Interviewer: The target is a bacterial methylated-DNA--protein-cysteine methyltransferase: MFWEKNIRDCNFQESDLIKAAYEQLQQYFEGRRKIFDLPLTPQGTEFQLKVWKALQQIPYGTTCSYKDIAEKVGNIKACRAIGMANNRNPIPIFIPCHRVIGADGKLVGYGGGLHIKKRLLEIENVKLKVK

The starting nanobody, numbered sequentially, is: EVQLAESGGGLVEPGGSLRLSCAASGRGFVIVLSGWGRQAPGKQRELVATIFIDGMIEYVDSVKGRFTISRDNAKNTVYLQMNSLKPEDTAVYYCNAFLLDSSLRMFSSWGQGTQVTVSS

Where do they meet?

Designer: On a largely hydrophobic surface of the target, where helices carrying Tyr22, Phe29 and Arg119 meet the loop from Pro90 to Phe94. All the structures here are predictions, and every effect on binding is computed, not measured. Each mutant is compared with the incumbent, the best design so far.

Interviewer: What happens with I31T, D54S and F98W, one swap in each CDR?

Designer: Predicted binding is greatly reduced. In the incumbent, Ile31 touches the target's Trp3, Asp54 forms a salt bridge with its Arg119, and Phe98 lies against its Pro92 and Ile116. The mutant cannot be placed reliably, so its contacts and each swap's share are unknown.

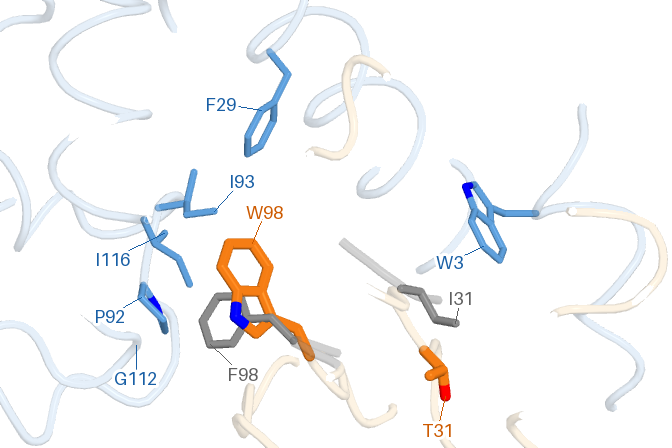
F98W and I31T laid onto the earlier pose near Trp3, Pro92 and Ile116, with old side chains gray, new ones orange and target residues blue. Only one of the repeated predictions is pictured each time, with dashes for its possible hydrogen bonds; the text follows the consensus of the predictions, so the two can differ.

Interviewer: And M106E, in CDR3?

Designer: The modelled interaction gets weaker. Met106 nestles among the target's Leu25, Pro92, Ile93 and Phe94. Glutamate keeps only Pro92 and the backbone hydrogen bond to Pro90. A charge is probably costly in such oily surroundings.

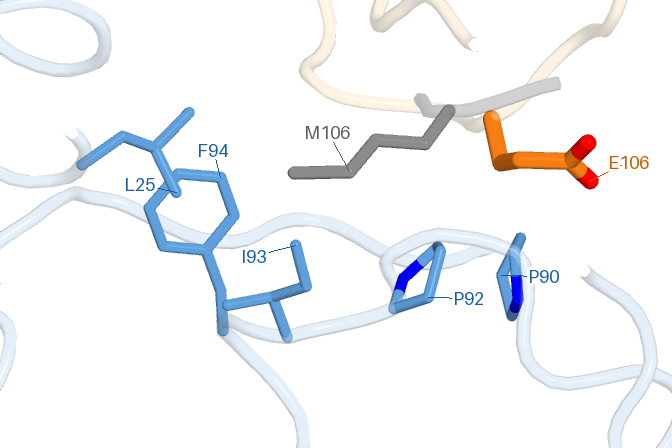
M106E with the target's Leu25, Pro92, Ile93 and Phe94.

Interviewer: What about F52G and D54Y in CDR2, with S102F in CDR3?

Designer: Predicted binding falls sharply, and no dependable pose emerges. Phe52 and Asp54 both engaged the target's Phe29 and Arg119, while Ser102 sat at the margin. Losing that ring and that charge could be responsible, but neither is isolated.

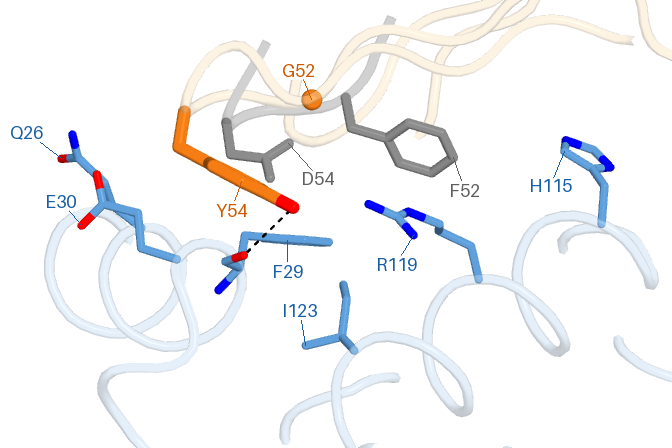
D54Y and F52G near the target's Phe29 and Arg119.

Interviewer: R105H, in CDR3?

Designer: Predicted binding is essentially unchanged. Arginine only grazed the target's Pro90, whereas histidine rests on Pro90 and Ile91. Meanwhile the binder's Leu100 leaves the target's Ala21, perhaps offsetting the gain.

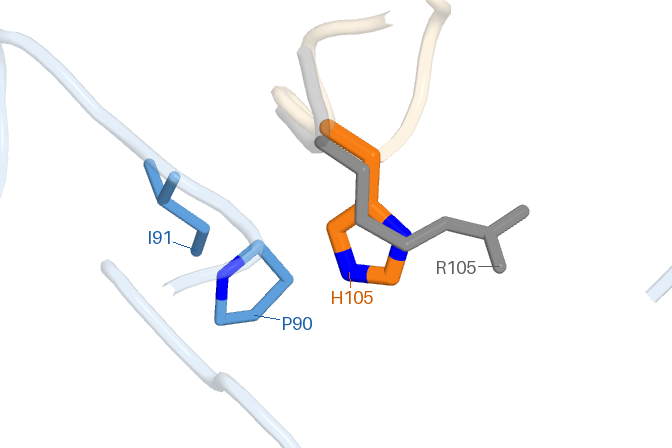
R105H beside the target's Pro90 and Ile91.

Interviewer: How does CDR3 take F98W, L100E and S102G together?

Designer: The modelled interaction gets much weaker. Trp98 keeps the target's Pro92 and Ile116 and adds Ile93 and Tyr110, Glu100 still meets Ala21, and Gly102 stays peripheral. The binder's Val30 loses the target's Ile18. Charge at 100 or crowding at 98 may be the cost, though the swaps cannot be separated.

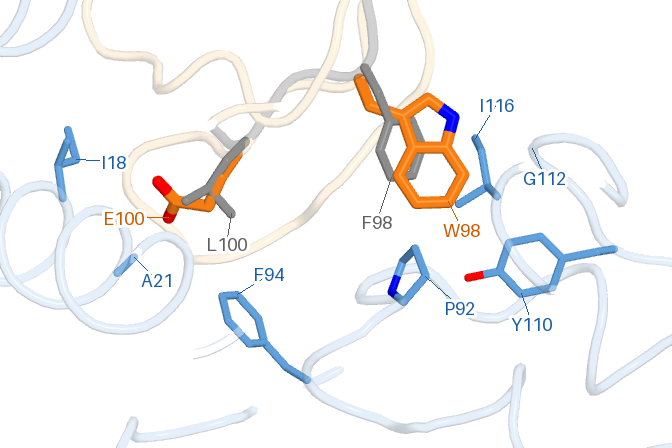
F98W and L100E among the target's Ala21, Pro92, Tyr110 and Ile116.

Interviewer: I53L, in CDR2?

Designer: It makes no real difference to predicted binding. Leucine retains isoleucine's contacts with the target's Tyr22, Gln26 and Phe29 and adds Leu25. Either branched hydrocarbon seems to suit this helix face.

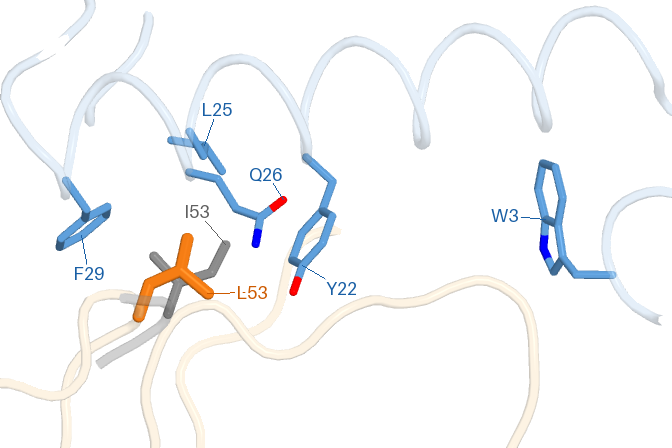
I53L against the target's Tyr22, Leu25, Gln26 and Phe29.

Interviewer: What does M106Y do?

Designer: It greatly reduces predicted binding. Tyrosine holds the target's Pro90 and Pro92 but loses Leu25, Ile93 and Phe94. The nanobody shifts, pulling its Thr50, Ile53 and Phe98 off the target's His115, Gln26 and Pro92 respectively, although its Ser102 gains a hydrogen bond to Glu14. The rigid ring is probably too bulky.

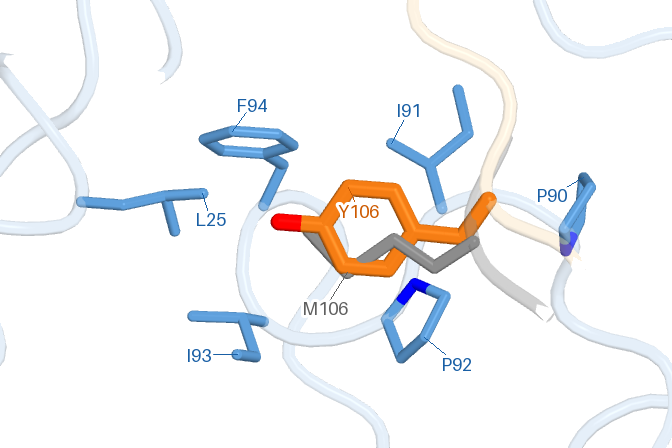
M106Y by the target's Leu25 and the loop from Pro90 to Phe94.

Interviewer: And V30Y, in CDR1?

Designer: The modelled interaction gets stronger, and this mutant becomes the incumbent. Tyrosine gives up valine's contact with the target's Ile7 but keeps Ile18 and Tyr22. Elsewhere, the binder's Ile53 gains Leu25, and its Leu100 gains Tyr22 and Phe94. The benefit may come from neighbouring loops settling more snugly.

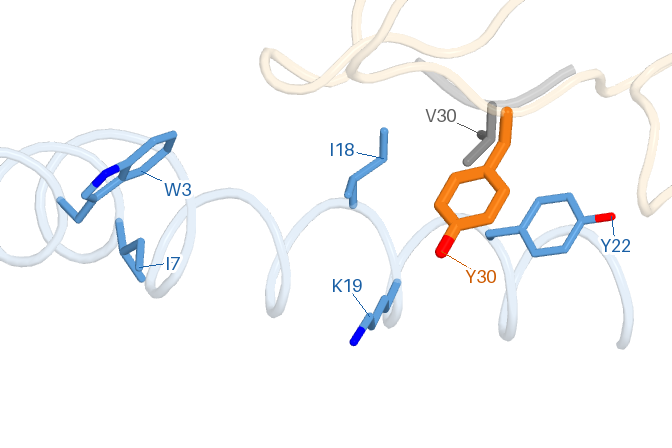
V30Y near the target's Ile7, Ile18 and Tyr22.

Interviewer: S102Q, in CDR3?

Designer: Predicted binding stays about level. Serine just brushed the target's Leu17 and Ile18, while glutamine reaches the backbone of Gln13. A hydrogen bond at the rim may do little more than replace one with water.

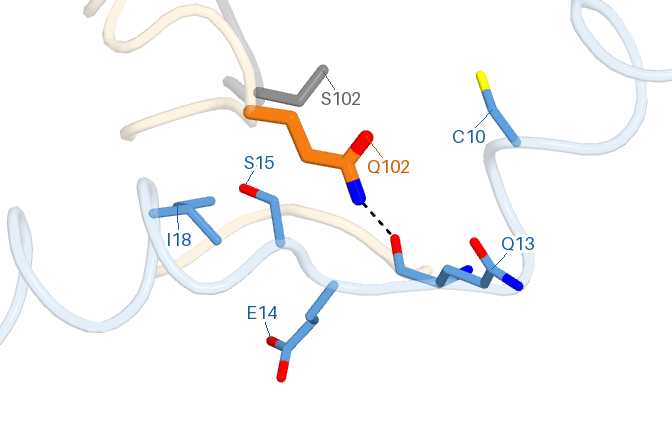
S102Q near the target's Gln13 and Ile18.

Interviewer: F52Y, in CDR2?

Designer: The modelled interaction is about as strong as before. Both rings lie against the target's Phe29 and Arg119, and the hydroxyl finds no new partner.

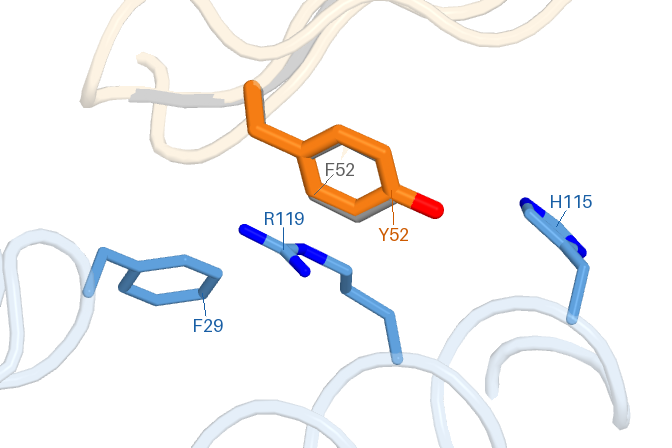
F52Y with the target's Phe29 and Arg119.

Interviewer: What about M106Q?

Designer: Predicted binding hardly moves. Glutamine loses the target's Leu25, Ile93 and Phe94, but keeps Pro90 and Pro92 and adds a hydrogen bond to the Pro92 backbone. Glutamate and tyrosine, in the starting design, shed those same contacts, so their charge and bulk look like the likelier problems.

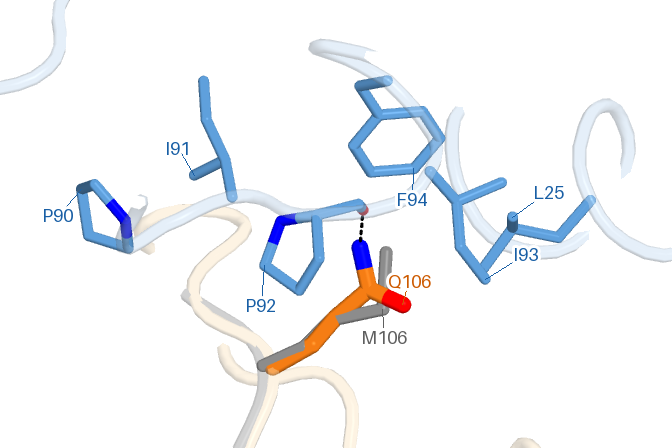
M106Q beside the target's Pro90, Pro92 and Phe94.

Interviewer: Suppose CDR2 takes F52Y, D54E and M56F together?

Designer: Predicted binding is effectively unchanged. Tyr52 keeps its partners, Glu54 preserves the salt bridge to the target's Arg119 while also touching Glu30, and Phe56 replaces methionine against Arg119. The chemistry around that arginine is largely conserved.

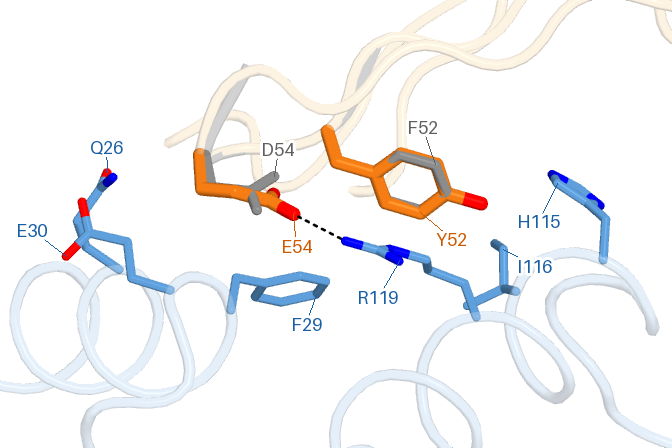
D54E and F52Y near the target's Phe29, Glu30 and Arg119.

Interviewer: Y30F, I53M and S102D, across the CDRs?

Designer: The modelled interaction gets weaker. Phe30 keeps the target's Ile18 and Tyr22 and adds Glu14, Met53 matches isoleucine's contacts, and Asp102 only skims Ile18. These contacts don't explain the decline.

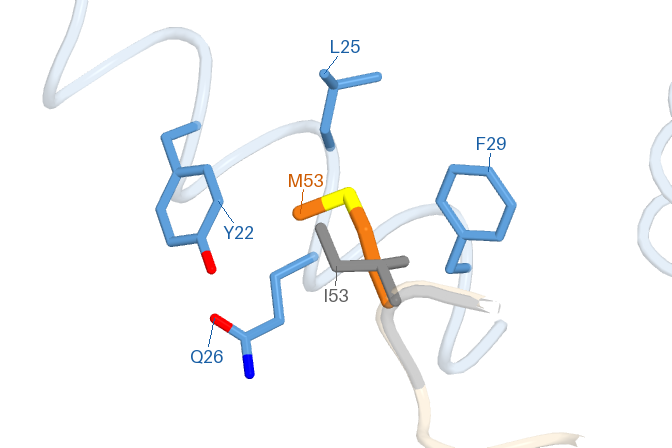
I53M against the target's Tyr22, Leu25, Gln26 and Phe29.

Interviewer: And L33I in CDR1, with R105H and F107Y in CDR3?

Designer: Predicted binding is improved, making this the incumbent. Ile33 stays on the target's Ile116, His105 gains a hold on Pro90 and Ile91, and position 107 makes no lasting contact before or after. The binder's Val32 also reaches the target's Leu25. R105H alone was neutral in the starting design, so the credit belongs to the set.

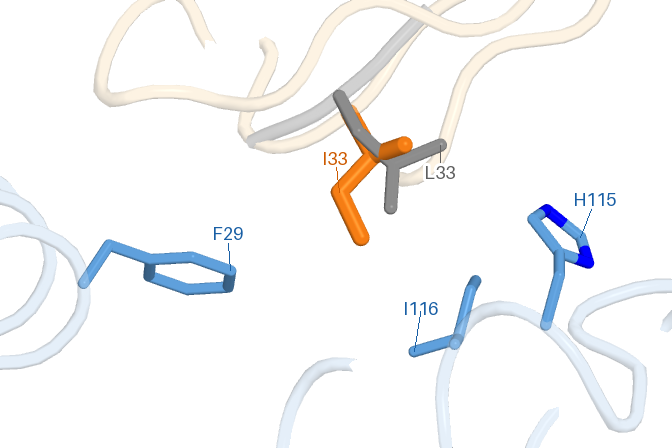
L33I near the target's Phe29, His115 and Ile116.

Interviewer: What of Y30K and F52Y, with S108I in CDR3?

Designer: Predicted binding holds roughly steady. Lys30 loses tyrosine's contact with the target's Lys19 but keeps Ile18 and Tyr22, presumably through its hydrocarbon stem. Tyr52 again keeps its partners, and Ile108, like serine, scarcely reaches the target's Gly112.

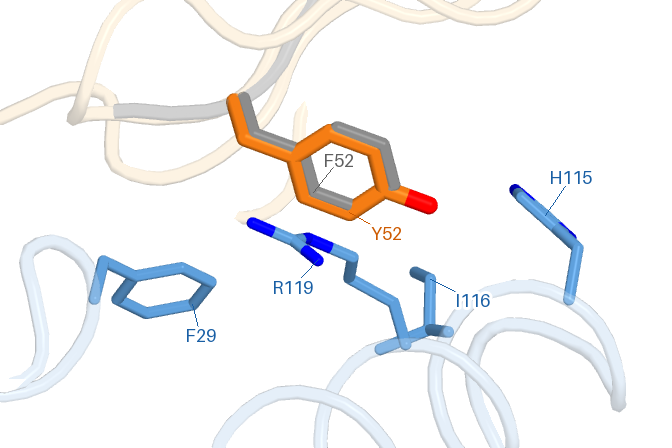
F52Y with the target's Phe29, Ile116 and Arg119.

Interviewer: Which design comes out on top?

Designer: The one carrying V30Y, L33I, R105H and F107Y, with a confidently modelled interface and better predicted binding than the start: EVQLAESGGGLVEPGGSLRLSCAASGRGFYIVISGWGRQAPGKQRELVATIFIDGMIEYVDSVKGRFTISRDNAKNTVYLQMNSLKPEDTAVYYCNAFLLDSSLHMYSSWGQGTQVTVSS

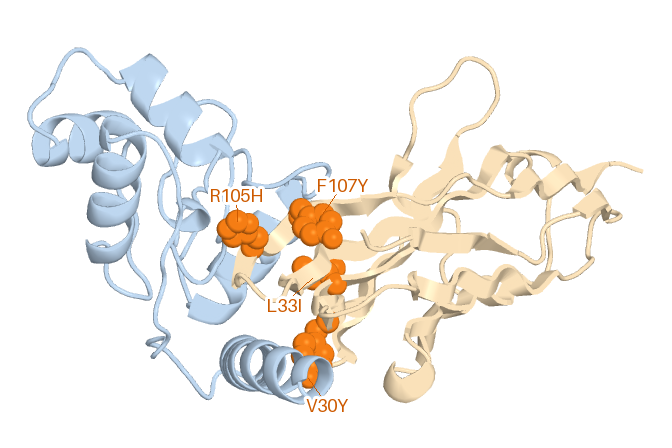
The final complex, target pale blue and binder pale orange, with side chains that differ from the start as orange spheres.

Interviewer: So what does this target want from a binder?

Designer: The predictions favor close, mostly nonpolar coverage of its helices, through binder positions 30, 32, 33, 53, 100 and 104. Against the target's Ile18 and Tyr22, tyrosine at 30 outperforms valine, though a ring may not be essential. Isoleucine or leucine serves at 53. Around the target's Phe29 and Arg119, the leading designs have an aromatic ring at 52 and an acid at 54.

For the target's Pro90 loop, the predictions favor a flexible, uncharged methionine or glutamine at 106, and disfavor glutamate or tyrosine there. Stripping 52 and 54 of their ring and charge, enlarging Phe98 or putting an acid at 100 also looks risky, though that evidence comes only from combined swaps.